User: The target is the bacterial histidine biosynthesis bifunctional protein HisIE, possibly just one domain of it.

Target sequence: MPTIVIDDRTKQVLMMAYVNEESFNLSLKTRQTWFWSRSRKELWHKGATSGNTQQIVSIDIDCDEDTLLMKVIPAGPACHTGHTSCFYRTILPVANEEE

Starting binder, an 85-residue minibinder: SNLSDAEIDRLFSEFEEAAERGDIARAIRILIQLGNAELDEDEDEELDLAEDMLNALIEGDYESFARYEKEFRKVKEAIRRRRAS

Modelled complex:
């Protein structure tokens, strides 16, 4: 399924990629974006090498059920090393779409 | 939905035009249509390259964009040659 990734704070589109059942389940389990490469037939974890991972705040499907929308908070290489409170606070207060 | 070979080819061409103009919104809408179409293996490769082009454009990484566009054109031409035979 085509997936659009949006920065939850800025509402800017960050990227587009494809998600299958396996990458979706990994995204739910890790709360980080995982995608499926259709041409390579393999999973990929956004930011696994660079550390620029994307923490999932919410996942929505559009009303035509043809596109996933993932709202994320992008992390830098050293986002909150050893600190859990930042992740949970950022993810839990959803819907500040007007910010 | 089942798009014809001609419609798929047209959408890839329109995607390339949109990406070259920096029209991210139109490029996204085209890739959504293609991503929900039934594509063959070569067309899946072309679509993955199109996604790479779009993402490079969003990031302002124009060197990667040019590299992906070159590969995109090679795959598109290979598909066209296969269908012309």
């Amino acid at each position: 399924m085509p997936t659009i990734v949006i920065d939850d704070r800025t509402k800017q589109v960050l990227m587009m990629a494809y998600v299958n059942e396996e990458s979706f389940n990994l995204s739910l389990k890790t709360r980080q974006t995982w995608f499926w490469s259709r041409s390579r037939k393999e999973l990929w974890h956004k930011g696994a090498t660079s550390g620029n991972t994307q923490q999932i705040v919410s996942i929505d499907i559009d009303c035509d059920e043809d596109t996933l929308l993932m709202k994320v908070i992008p992390a830098g290489p050293a986002c909150h090393t050893g600190h859990t409170s930042c992740f949970y606070r950022t993810i839990l207060p959803v819907a500040n779409e007007e910010e | 939905s089942n798009l014809s070979d001609a419609e798929i080819d047209r959408l890839f061409s329109e995607f390339e035009e949109a990406a070259e103009r920096g029209d991210i919104a139109r490029a996204i809408r085209i890739l959504i249509q293609l991503g929900n179409a039934e594509l063959d293996e070569d067309e899946d490769e072309e679509l993955d390259l199109a996604e790479d082009m779009l993402n490079a454009l969003i990031e302002g990484d124009y060197e990667s964009f040019a590299r992906y566009e070159k590969e995109f054109r090679k795959v598109k031409e290979a598909i066209r040659r296969r269908r012309a035979s």

How does it sit?

Expert: All structures and outcomes here are computed, not measured. The binder lays its second and third helices against the target's strands. Binder I28, L31, E51, L54, N55 and I58 cover the largely hydrophobic target stretch from V13 to A17, while I32 and N36 meet target T67, D66 and P2. At the target's loop, binder D44 forms a salt bridge with R38, and D48 hydrogen-bonds to S37, R38 and S39.

User: Is any binding penalty predicted from I to M at position 28 with E to L at position 51?

Expert: None; it's a large predicted bonus. In helix 2, M28 keeps the contacts with target I4 and V13 and adds M16. In helix 3, L51 also reaches M16, where E51 rests only against A17. Covering this methionine with nonpolar side chains plausibly helps, though neither change is tested alone. Both carry forward into the running best.

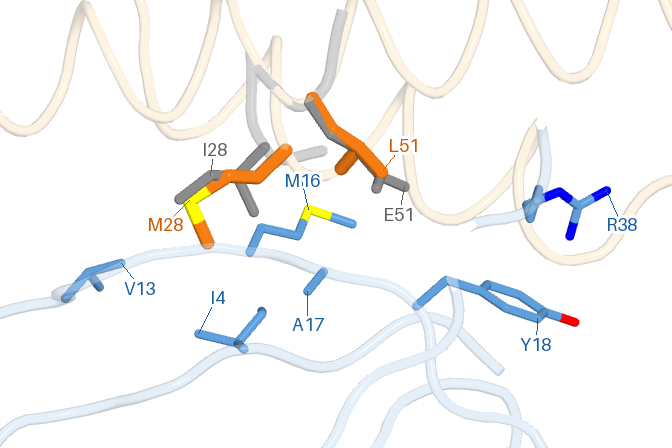
I to M at position 28 and E to L at position 51 near target I4, V13, M16 and A17, with old side chains gray, new ones orange and target residues blue. In every panel, a dashed line is a polar contact in that particular model; the description keeps to bonds found in a majority of the models.

User: True or false: D to T at position 44 with E to D at position 45 strengthens predicted binding.

Expert: False; predicted binding gets weaker. T44, in helix 3, still touches target R38 but lacks the charge for a salt bridge, and binder L47 and D48 lose their packing against that arginine. Position 45 only grazes target S39 either way, so the lost charge pair is the likelier cause.

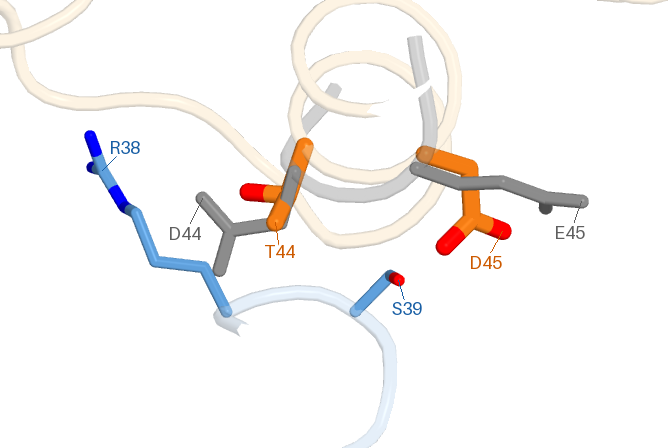
D to T at position 44 and E to D at position 45, with target R38 and S39.

User: Does the variant with E to D at position 45 and L to H at position 51 outperform the running best?

Expert: No, it is predicted to underperform. The more polar H51 keeps target A17 but lets go of M16, which may be the cost. D45 again only brushes target S39.

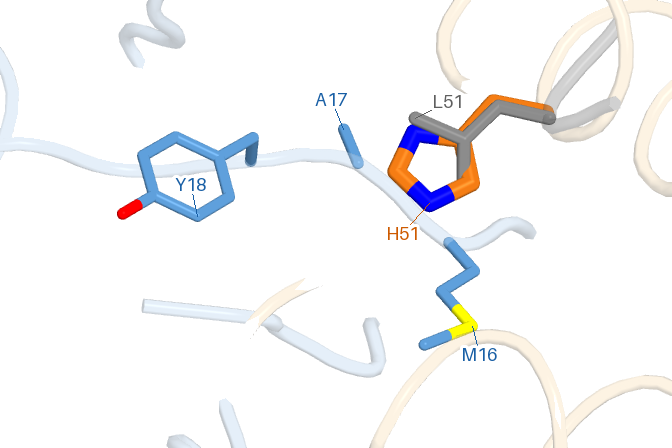
L to H at position 51, with target M16, A17 and Y18.

User: Any expected penalty from A to S at position 37 with D to S at position 44?

Expert: Yes, a penalty is expected. Binder position 37, in a loop, hardly reaches target R38 in either form. The short, neutral S44 gives up both packing and the salt bridge with R38, again suggesting that the acid matters.

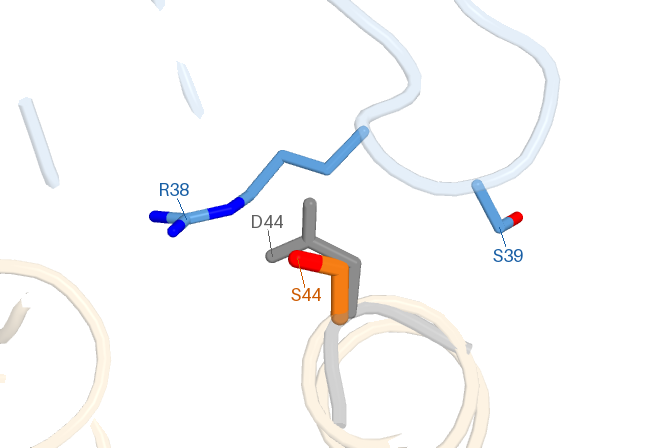
D to S at position 44, with target R38 and S39.

User: True or false: L to N at position 39 with N to Y at position 55 improves modelled binding.

Expert: False; modelled binding weakens. Binder loop position 39 stays marginal to target R38. In helix 3, Y55 keeps the contact with target M15 but trades the hydrogen bond to the M16 backbone for one to K46. Binder D48 also stops packing against R38. Asparagine's small amide probably suits the strand's backbone better than a bulky ring.

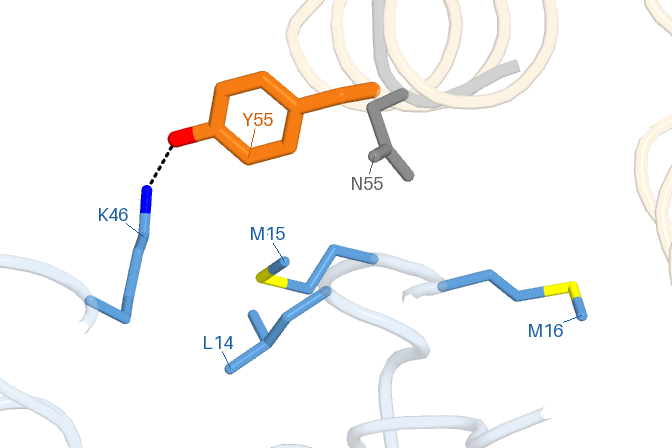
N to Y at position 55, with target M15, M16 and K46.

User: Does M to E at position 28 with E to R at position 41 beat the running best?

Expert: No, it falls behind in the predictions. E28 loses target I4 and only skims V13 and M16, as might be expected of a charge on a hydrophobic patch. In helix 3, R41 has no stable contact, where binder E41 lightly touches target K41.

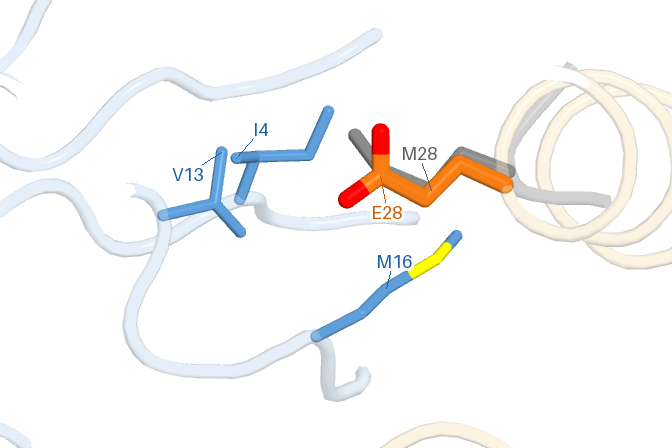
M to E at position 28, with target I4, V13 and M16.

User: Is a penalty predicted for L to F at position 31 with L to V at position 51?

Expert: None, and no predicted bonus either. In helix 2, F31 extends beyond target M16 to P2 and A17, and binder I32 gains P2 and M16. The smaller V51 keeps M16 but drops A17, and binder D48 loses its packing on target R38. Gains and losses may cancel; the running best stands.

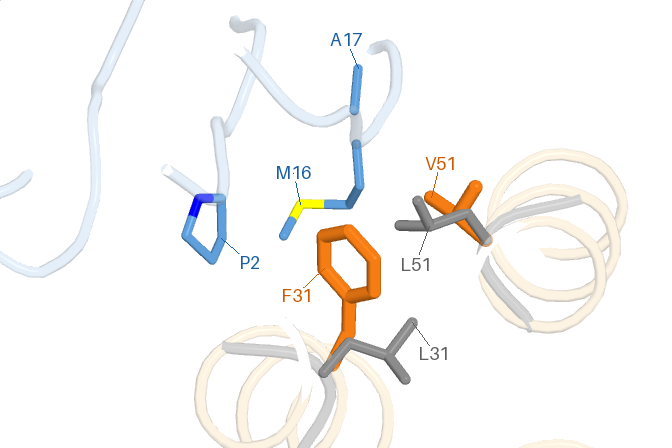
L to F at position 31 and L to V at position 51, with target P2, M16 and A17.

User: True or false: L to V at position 39 with D to S at position 44 strengthens computed binding.

Expert: False; computed binding is weaker. Binder V39 is as peripheral as the leucine. Here S44 does lie against target R38, but without the salt bridge, so contact alone seems insufficient.

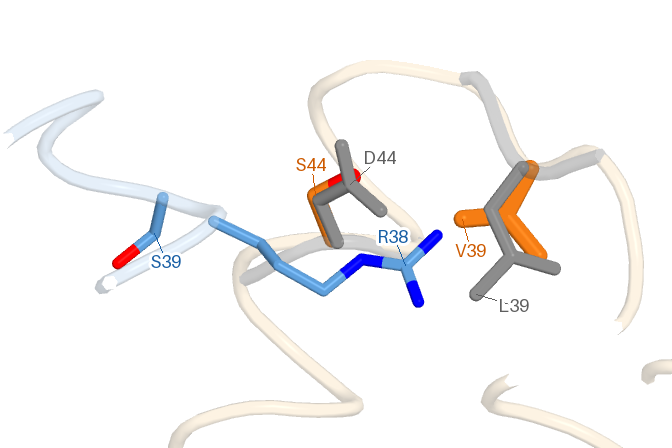
D to S at position 44 and L to V at position 39, with target R38 and S39.

User: Does M to F at position 28 with L to F at position 31 outperform the running best?

Expert: No, it is predicted to underperform badly. F28 holds target I4 and M16 but loses V13, while F31 adds P2 and binder I58 gains M15. These contacts don't explain so large a drop. Since F31 is tolerated alongside V51, the trouble may be F28, or two neighboring rings crowding each other.

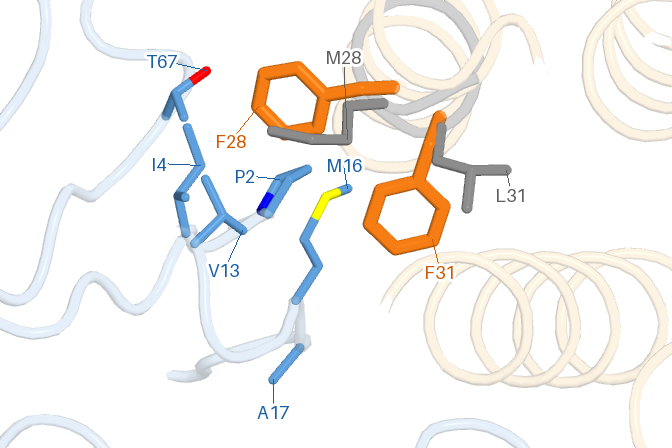
M to F at position 28 and L to F at position 31, with target P2, I4, V13 and M16.

User: Any modelled penalty from L to M at position 31 with I to E at position 58?

Expert: Yes, a large modelled penalty. M31 keeps target M16 and adds packing and a backbone hydrogen bond with Y18. But in helix 3, E58 abandons the isoleucine's packing on target V13 and L14, scarcely reaching V13. Losing that hydrophobic contact is the likelier cause.

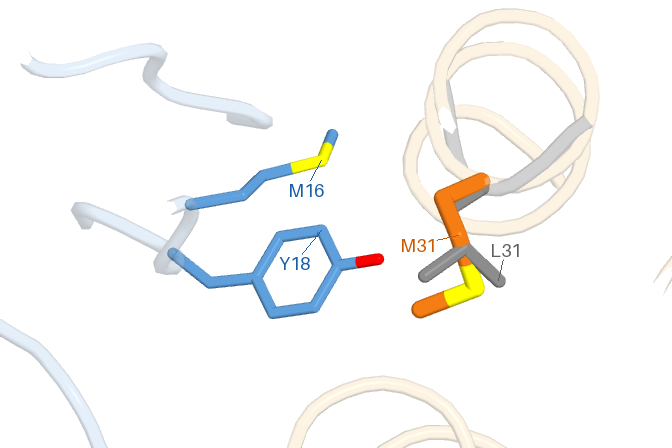
L to M at position 31, with target M16 and Y18.

User: True or false: N to R at position 36 with I to P at position 58 strengthens predicted binding.

Expert: False; predicted binding gets much weaker. In helix 2, R36 swaps the hydrogen bond to the target D66 backbone for bonds to E65 and T67, including a salt bridge with E65, while binder I32 loses T67. P58 makes only glancing contact with target V13 and L14, and proline can disrupt a helix. Both designs lacking I58 suffer heavily, which points to that position without isolating it.

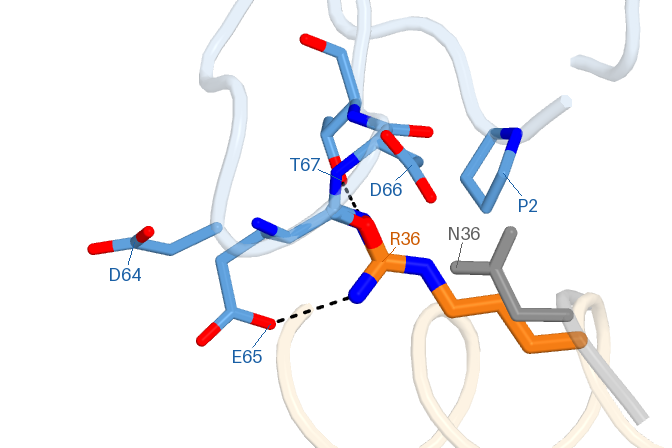
N to R at position 36, with target P2, E65, D66 and T67.

User: Does L to P at position 31 with D to E at position 44 do better than the running best?

Expert: No, they are predicted to perform alike, so neither change is kept. E44 preserves the salt bridge with target R38 and adds S39, consistent with charge mattering more than length. P31 retains target M16, and helix 2 rearranges its contacts. The backbones of binder P31 and G35 bond to target Y18, I32 moves from target T67 to E65, and N36 leaves target P2 and the D66 backbone for M1.

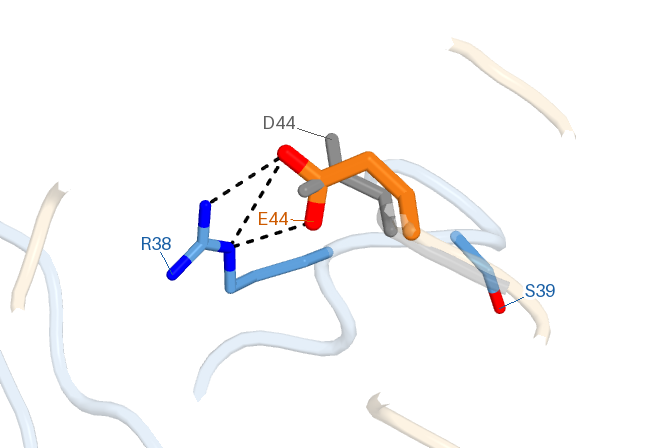
D to E at position 44, with target R38 and S39.

User: Any predicted penalty from L to Y at position 47 with L to F at position 54?

Expert: None; it's a predicted bonus. Both sit in helix 3. Y47 keeps the leucine's contact with target R38 and adds Y18, while F54 stays on target M16. Aromatic rings pack well against arginine, tyrosine and methionine, so either change could contribute. Both join M28 and L51 in the new running best.

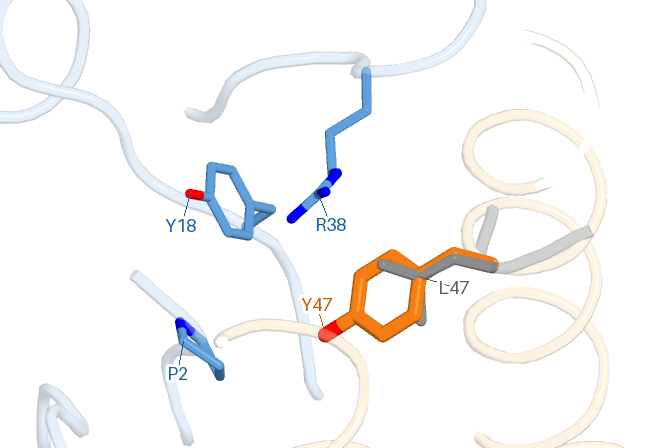
L to Y at position 47, with target P2, Y18 and R38.

User: True or false: D to N at position 44 with L to D at position 51 improves expected binding.

Expert: False; binding is expected to weaken. N44 replaces the salt bridge to target R38 with a hydrogen bond, and the short, charged D51 largely withdraws from target M16 and A17. Either loss could account for it.

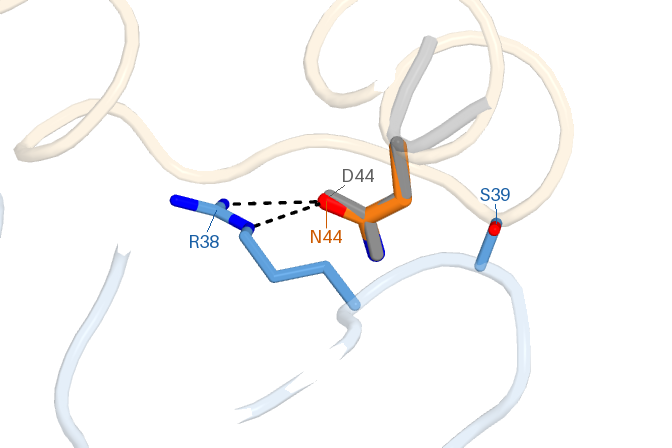
D to N at position 44, with target R38 and S39.

User: Does L to H at position 39 with L to M at position 51 outperform the running best?

Expert: No, it underperforms in the predictions. M51 keeps target M16 and A17, and binder H39 gains packing and a hydrogen bond with target R38. A salt bridge that the running best now has, from binder E41 to target K41, disappears, but the contacts offer no clear explanation.

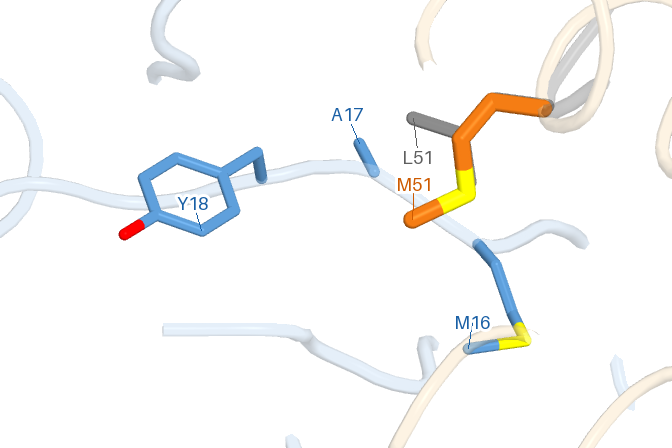
L to M at position 51, with target M16, A17 and Y18.

User: Any computed penalty from E to M at position 41 with E to A at position 45?

Expert: None, and no computed bonus either. M41 gives up the salt bridge with target K41, and A45 loses most of the packing that E45 now makes on target S39. Both contacts appear dispensable, and the running best stays.

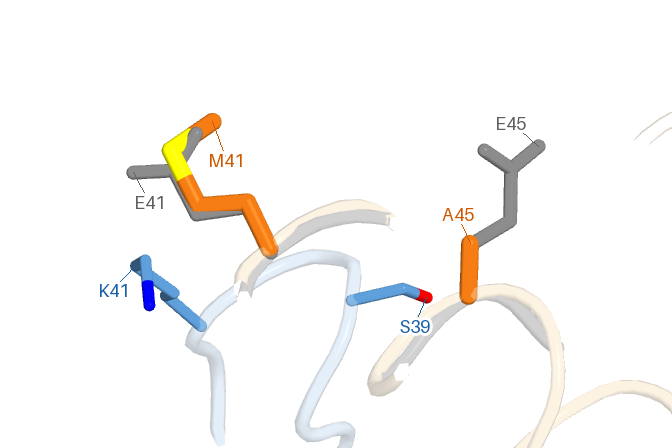
E to A at position 45 and E to M at position 41, with target S39 and K41.

User: Which design is best overall, and what does this target want?

Expert: The design carrying M28, Y47, L51 and F54, which has a confidently modelled interface and is predicted to bind far better than the start.

Its sequence: SNLSDAEIDRLFSEFEEAAERGDIARAMRILIQLGNAELDEDEDEEYDLALDMFNALIEGDYESFARYEKEFRKVKEAIRRRRAS

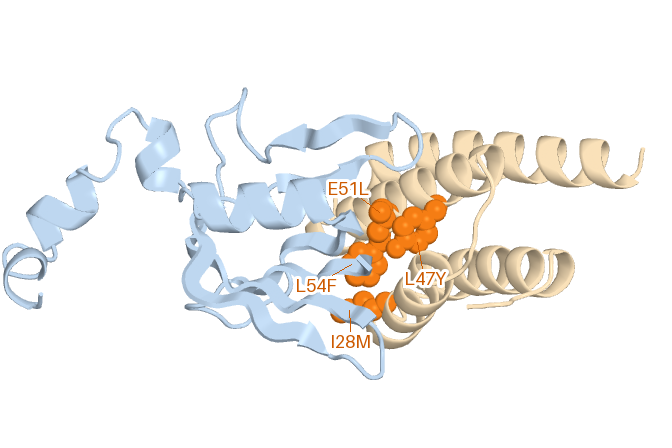
The whole final complex, with the target pale blue, the binder pale orange and side chains that differ from the start as orange spheres.

Changes come in pairs, so single-position preferences are inferences. The predictions favor nonpolar cover around target M16 from binder M28, L31, L51 and F54, with I58 on target V13 and L14. They favor keeping binder N55 and D48, which hydrogen-bond to the target's strand and loop, respectively. Target R38 appears to want an acid at binder position 44, either D or E, with Y47 alongside reaching target Y18. Binder positions 41 and 45 look more forgiving.

The predictions argue against a neutral residue at binder position 44, acids at 28, 51 or 58, histidine at 51, tyrosine at 55, proline at 58, and phenylalanines at 28 and 31 together.